# Side-chain replacements in a minibinder against the sulfur carrier protein TusA

The starting design is a 93-residue helical minibinder that rests mainly its third and fourth helices against its target, TusA from the Terrabacteria group. All structures and binding changes described here are computed from modelled interfaces, and none is measured.

Target sequence: MDVLKEDQVLDCSGMLCPMPVVKTSKAIKAMEVGQVLKMVATDPGAPPDMEAWSRQTGNELLRSSQEDGKFVFFIRRSK

Starting binder sequence: GSEELRRKIIKILTRLAEEALKGKKRKKVKKLIRKFRKGFKEEDIEDMLDIIYETLEKYGDKETALRWLARMVFQEAEKKPLEEILKIVEEVQ

Predicted starting complex, target first:
Amino acid sequence: MDVLKEDQVLDCSGMLCPMPVVKTSKAIKAMEVGQVLKMVATDPGAPPDMEAWSRQTGNELLRSSQEDGKFVFFIRRSK
Amino acid sequence: GSEELRRKIIKILTRLAEEALKGKKRKKVKKLIRKFRKGFKEEDIEDMLDIIYETLEKYGDKETALRWLARMVFQEAEKKPLEEILKIVEEVQ
């Protein structure tokens, strides 16, 4: 069983690319290394953007899924 | 035709993006963003350009940086005729 508990939640519903990535980057920088952010978005461009951002920054994309028509991401600040 | 219009638009946008990412013509790119996307606060525009710049310069990912800039400017542009898009792009050039 994958038990993920977020330390912070960021709701990016209704935001268009690249706005969810921008808000995620700001939120992660305000968190401590090792903390987990849950981010929710509705733009179908968010999953590939989050994958690119995670690869570039080294922050870990722990989960990328869909719930109730929204895209849900769990990100660990790694640096 | 329309292929020539697309080519001309792409050429102008590529030039503007490269100059904006090097710190040049940033005001012009912000003006372009405001013509296509209303409601952005100045801080949000600056934050978006900063992450695009970082993607290009720190991580060397020109393709992603240009894709993000294009989406930021043109996500609503698909609803406009190519001639109108060209006029707007030329105006801020």

At the centre, binder M48, I51, W68 and M72 cover a nonpolar patch formed by target P18, M19, V21 and V22, while binder R37 and Q75 lie against nearby target L16. Charged groups flank this patch. Binder E43, D44 and D47 form salt bridges with target K23 or K26, and binder R67 and R71 pair with target D49. At one edge, binder T55 and D61 hydrogen-bond to target Q56, and binder Y59 lies across target Q56 and T57.

## R37→M

Replacing R37 with methionine in binder helix 2 is predicted to boost binding. The arginine lies against target L16, whereas the methionine meets target M19, a plausible partner for a flexible nonpolar side chain. Binder Q75 also gains a hydrogen bond to the backbone of target C17, although binder M48 loses contact with target M19 and V22. The replacement is carried forward.

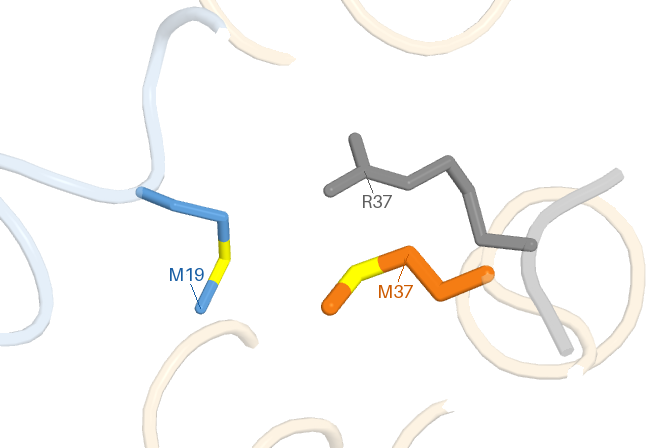
R37→M beside target M19, with the old binder laid onto the new pose, the old side chain gray, the new one orange and the target residue blue. These views use one predicted model apiece and draw its polar contacts as dashes; the text counts only contacts that most of the models share.

## W68→E

With W68→E in helix 4, predicted affinity is far lower. The tryptophan covers target P18, V21 and D49 and hydrogen-bonds to D49. The variant cannot be placed reliably on the target, but glutamate would presumably uncover the nonpolar residues and bring a negative charge toward D49. W68 stays.

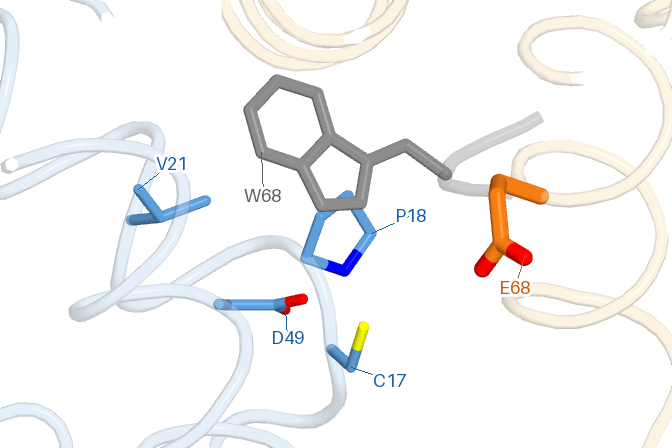
W68→E laid onto the earlier design's pose, with target C17, P18, V21 and D49.

## Y53→F

Y53→F, which removes a hydroxyl group from helix 3, is expected to enhance affinity. Neither ring makes lasting contact with the target. Elsewhere, binder R67 gains contact with target P48, while binder I51 and R71 lose their hold on target V21 and C17, respectively. These shifts do not readily explain the gain. The variant becomes the best design so far.

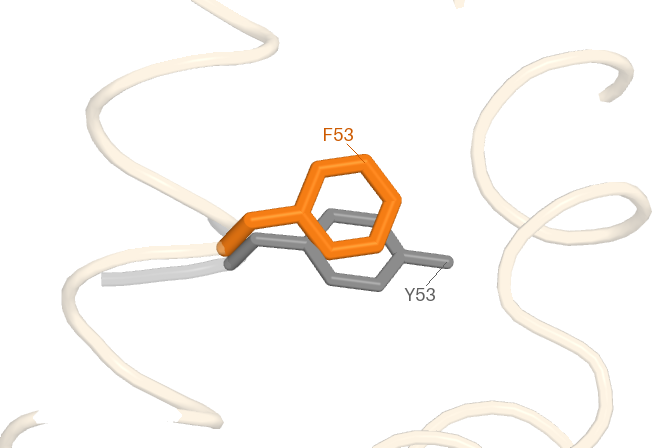
Y53→F, with no target residue near enough to be drawn.

## W68→E

Made on the design carrying M37 and F53, W68→E is predicted to diminish binding sharply. Here the tryptophan reaches target W53 as well as P18, V21 and D49, a broad surface that a short acid is unlikely to cover. The variant's placement is again uncertain, and it is dropped.

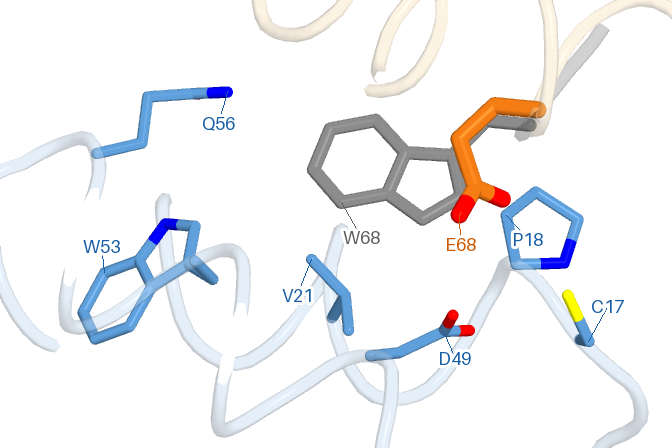
W68→E among target C17, P18, V21, D49, W53 and Q56.

## I51→F/E54→Y/Y59→H

Predicted affinity is much lower after the helix 3 replacements I51→F/E54→Y/Y59→H. Binder F51 adds target V21 and W53 to the isoleucine's contacts with V22 and S25. However, binder Y54 only rests against target K29, where the glutamate forms a salt bridge, and binder H59 merely grazes target Q56 and T57. Binder T55 also loses its hydrogen bond to Q56. Losses at the edges may outweigh the added central contact, though no single replacement can be blamed. None is kept.

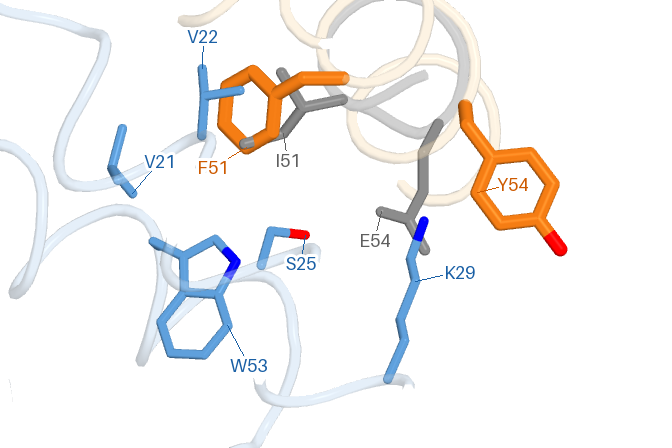
I51→F and E54→Y with target V21, V22, S25, K29 and W53.

## K8→E/R71→M/E90→K

Together, K8→E/R71→M/E90→K are predicted to boost binding. Binder positions 8 and 90, in helices 1 and 5, have no stable target contact before or after. In helix 4, R71 by now only brushes target C17 and G45, whereas M71 settles against target C17, P18 and D49. That closer fit is a plausible contributor, but its effect cannot be separated from the charge reversals. All three are carried forward.

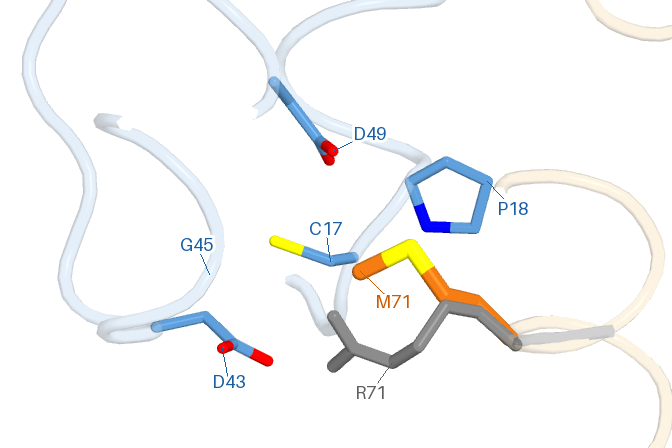
R71→M with target C17, P18, D43, G45 and D49.

## W68→E

With M71 now nearby, W68→E is expected to reduce affinity greatly. The glutamate still touches target P18, but it gives up V21, W53 and the hydrogen bond to D49, and its charge sits close to that of D49. Lost nonpolar cover and charge repulsion probably both contribute. The tryptophan is retained.

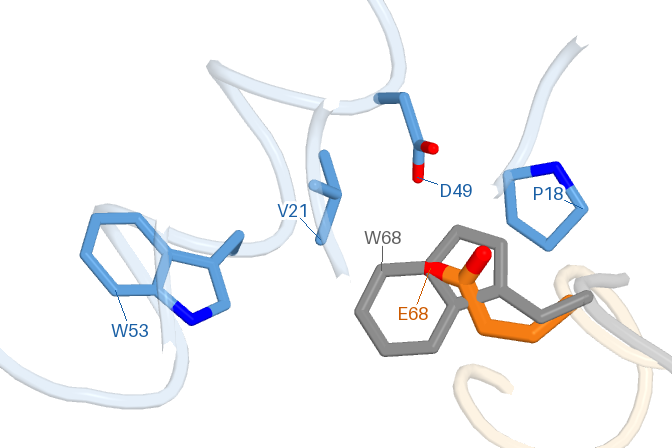
W68→E with target P18, V21, D49 and W53.

## I51→W/R67→H/W68→R

The variant I51→W/R67→H/W68→R has far lower predicted affinity and is set aside. It alters the binder side chains that meet target V22 and S25 (I51), pair with target D49 (R67) and cover the central patch (W68). No dependable bound arrangement emerges, so the new contacts and each replacement's share of the loss are unknown.

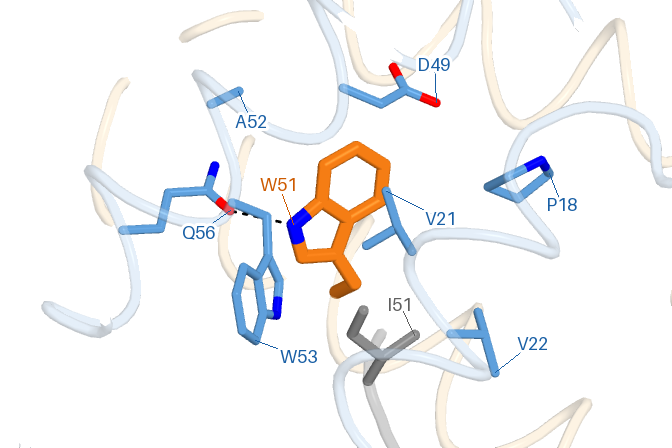
I51→W with target P18, V21, V22, D49, A52, W53 and Q56.

## Y59→Q

Y59→Q in helix 3 is predicted to diminish binding severely. The tyrosine lies over target Q56 and T57, and without it the binder's position becomes uncertain. Glutamine probably cannot supply the broad, flat surface that the ring offers this edge. Y59 stays.

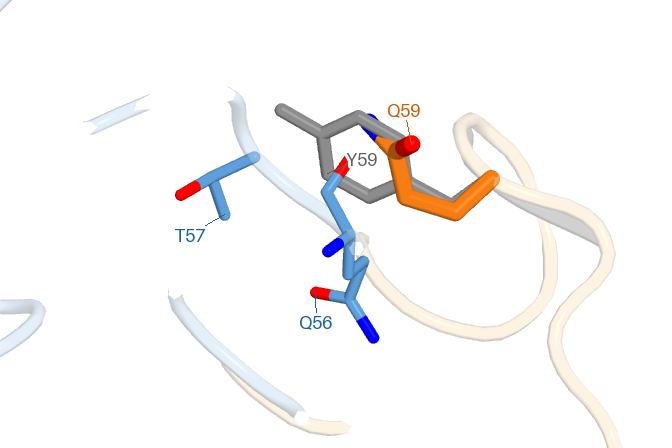
Y59→Q laid onto the earlier design's pose, beside target Q56 and T57.

## D47→E

Lengthening an acid in helix 3 through D47→E leaves predicted affinity much lower. The aspartate bridges to target K23 and K26. The glutamate pairs with target K29 instead, hydrogen-bonds to S25 and lies against V22 and K26, while binder M71 loses target P18. The shorter acid may hold the helix in a more favorable position, and it is kept.

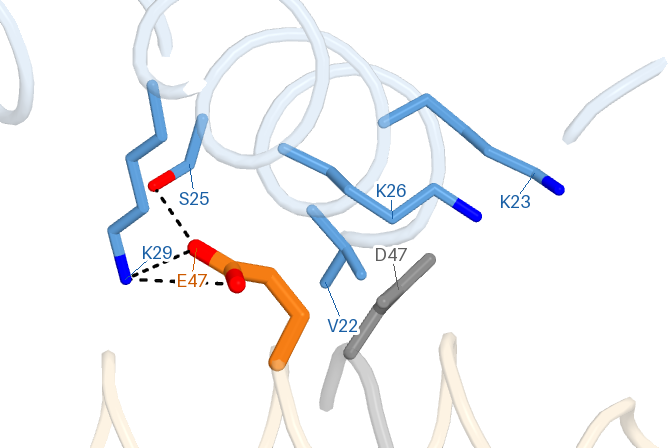
D47→E with target V22, K23, S25, K26 and K29.

## T55→L

T55→L, also in helix 3, is expected to reduce affinity substantially. Threonine both touches target Q56 and hydrogen-bonds to it, whereas leucine has no hydroxyl and hardly meets it. Binder I51, W68 and M71 also lose target S25, W53 and P18, respectively, suggesting that the disturbance spreads to the centre. The replacement is dropped.

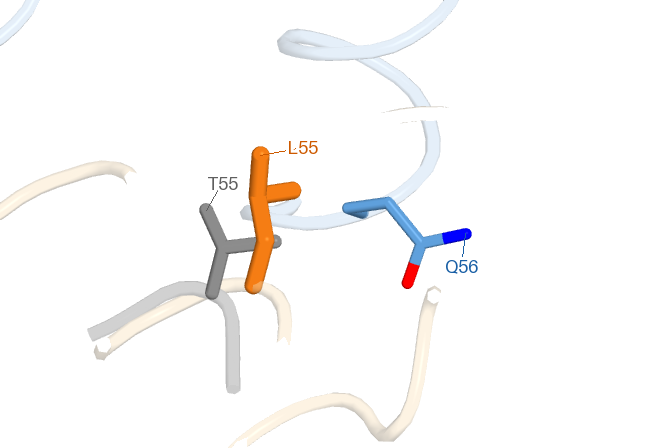
T55→L beside target Q56.

## E43→D

Predicted affinity is essentially unchanged by E43→D in helix 3. The glutamate forms a salt bridge with target K26, and the shorter aspartate makes no persistent target contact. That bridge therefore seems dispensable, perhaps because binder D47 also engages K26. The best design so far keeps E43.

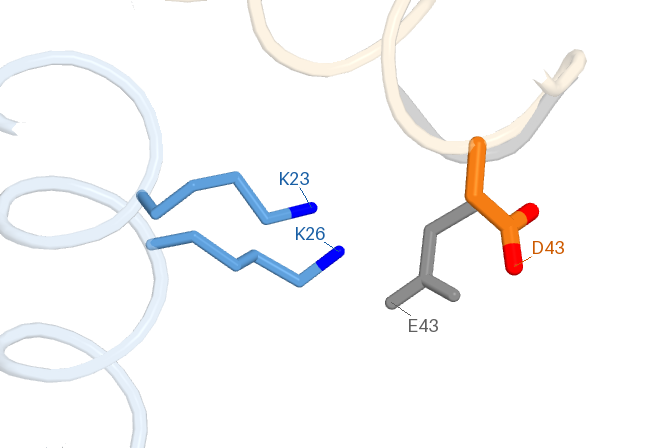
E43→D near target K23 and K26.

## E43→L

At the same position, E43→L is predicted to diminish binding strongly. Leucine only skims target K26, binder D47 loses its bridge to target K23, and binder M37 and F40 leave target M19. Since aspartate is tolerated without a salt bridge, the likelier requirement is an acidic or polar group near these lysines. The variant is discarded.

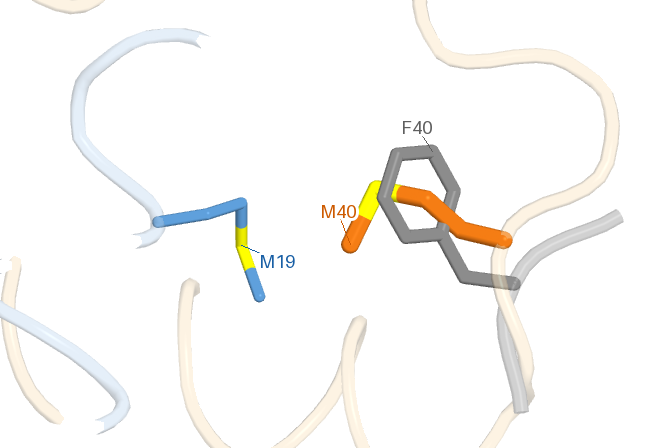
E43→L near target K23 and K26.

## F40→M

With F40→M, in the loop before helix 3, predicted affinity is far lower. Both side chains contact target M19, so that contact alone does not explain the result. Binder D47 loses its bridge to target K23, and binder I51 shifts from target S25 to V21. The rigid ring may help position helix 3, and F40 is retained.

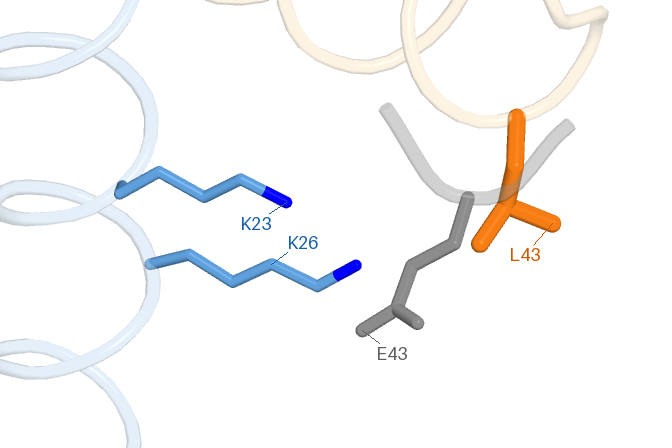
F40→M beside target M19.

## Y59→D

Y59→D is expected to reduce affinity by a wide margin. Aspartate hydrogen-bonds to target Q56 but no longer covers Q56 and T57 as the ring does. Contacts rearrange elsewhere, with binder W68 gaining target A52, binder M37 losing target M19 and binder D47 losing target K23. A hydrogen bond appears to be a poor substitute for the ring, so Y59 remains.

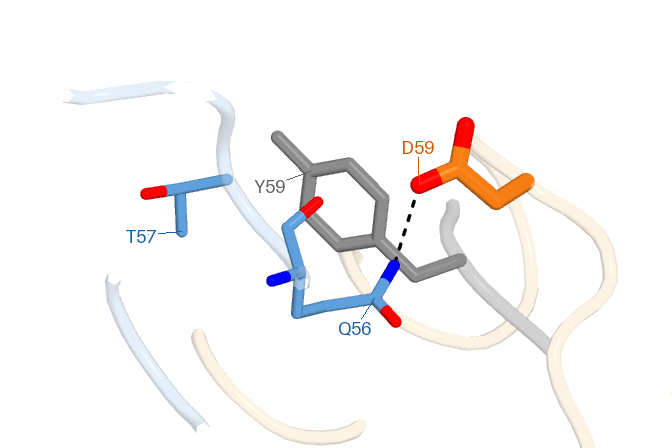
Y59→D beside target Q56 and T57.

## D61→T

In the loop between helices 3 and 4, D61→T gives much lower predicted affinity. The hydrogen bond to target Q56 survives, leaving no clear local explanation. Binder D47, W68 and M71 lose contacts with target K23, D49 and P18, respectively, so aspartate may help set how the two helices sit. D61 is kept.

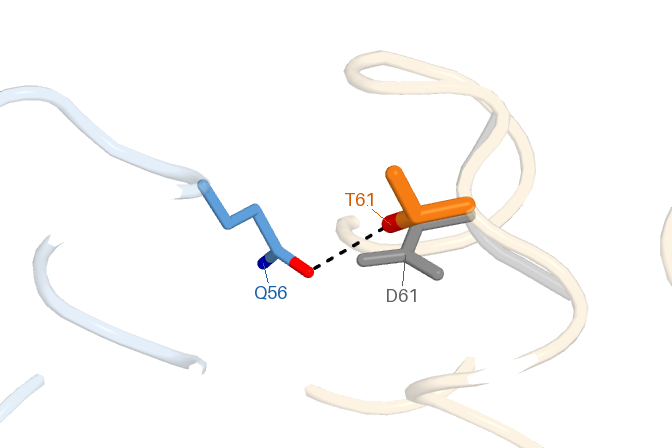
D61→T beside target Q56.

## F40→W/Y59→S/R67→G

The combination F40→W/Y59→S/R67→G is predicted to diminish binding greatly. Binder W40 extends beyond target M19 to P18 and V22, but binder S59 scarcely reaches target Q56, and G67 forfeits the salt bridge to target D49. Binder W68 also loses target P18. Glycine may additionally destabilize helix 4, although the individual effects are unresolved. None is adopted.

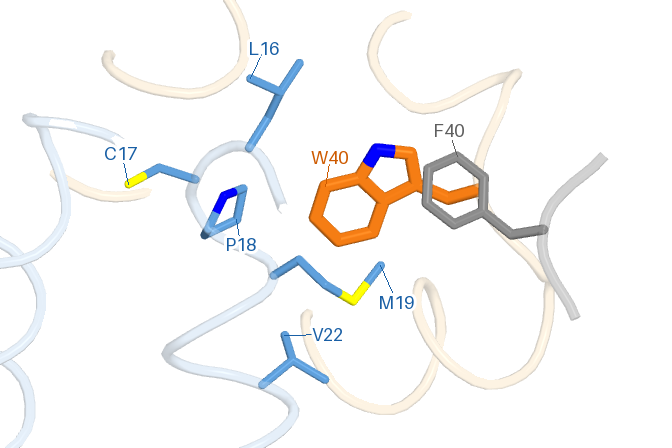
F40→W with target L16, C17, P18, M19 and V22.

## D44→E/Y59→F/R67→W

D44→E/Y59→F/R67→W leaves predicted affinity about the same. Binder E44 preserves the salt bridge to target K23, F59 still covers target Q56 and T57, and W67 hydrogen-bonds to target D49 in place of a salt bridge. Each seems to retain much of the earlier role, though gains and losses could be cancelling. The best design so far is unchanged.

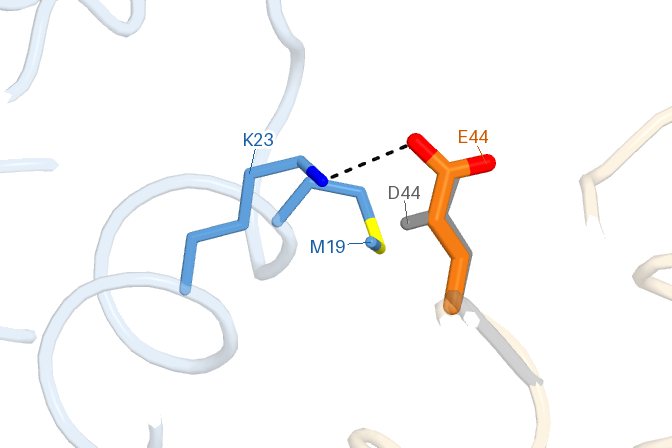
D44→E with target M19 and K23.

## The final design and what TusA wants from a binder

The best design overall carries K8→E/R37→M/Y53→F/R71→M/E90→K. Its predicted affinity is far higher than that of the starting design, and its interface is modelled with confidence.

Final binder sequence: GSEELRREIIKILTRLAEEALKGKKRKKVKKLIRKFMKGFKEEDIEDMLDIIFETLEKYGDKETALRWLAMMVFQEAEKKPLEEILKIVKEVQ

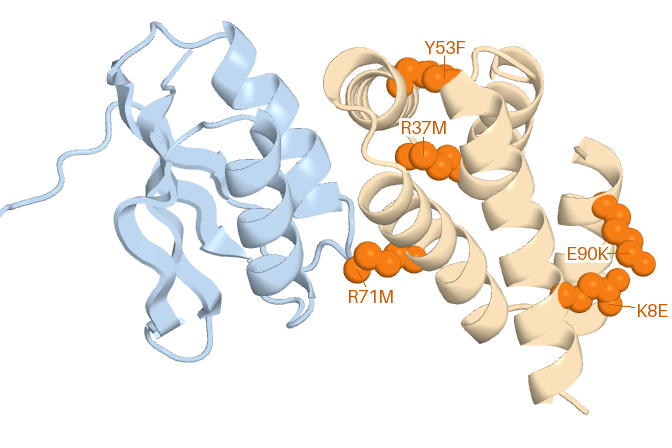
The final complex, with the target pale blue, the binder pale orange and side chains that differ from the start as orange spheres.

The predictions favor a nonpolar centre built around binder W68, which spans target P18, V21 and W53 while hydrogen-bonding to D49. Binder M37 and F40 suit target M19, and binder M48 and I51 complete the cover. Methionine at binder position 71 fits beside target C17 and P18, although its benefit is seen only in combination. F53 is favored without lasting target contact.

Around this centre, the predictions favor acids at binder positions 43, 44, 47 and 54, facing target K23, K26 and K29, with the shorter aspartate at 47. The edge at target Q56 and T57 is best served by binder T55, D61 and a tyrosine, or possibly phenylalanine, at 59. Binder position 67 appears to need a hydrogen-bond donor for target D49, though it is never varied alone.

The predictions argue against an acid at binder position 68, leucine at 43 or 55, methionine at 40, threonine at 61 and smaller polar residues at 59. Larger rings at 40 or 51 do not rescue variants that also give up contacts at the edges.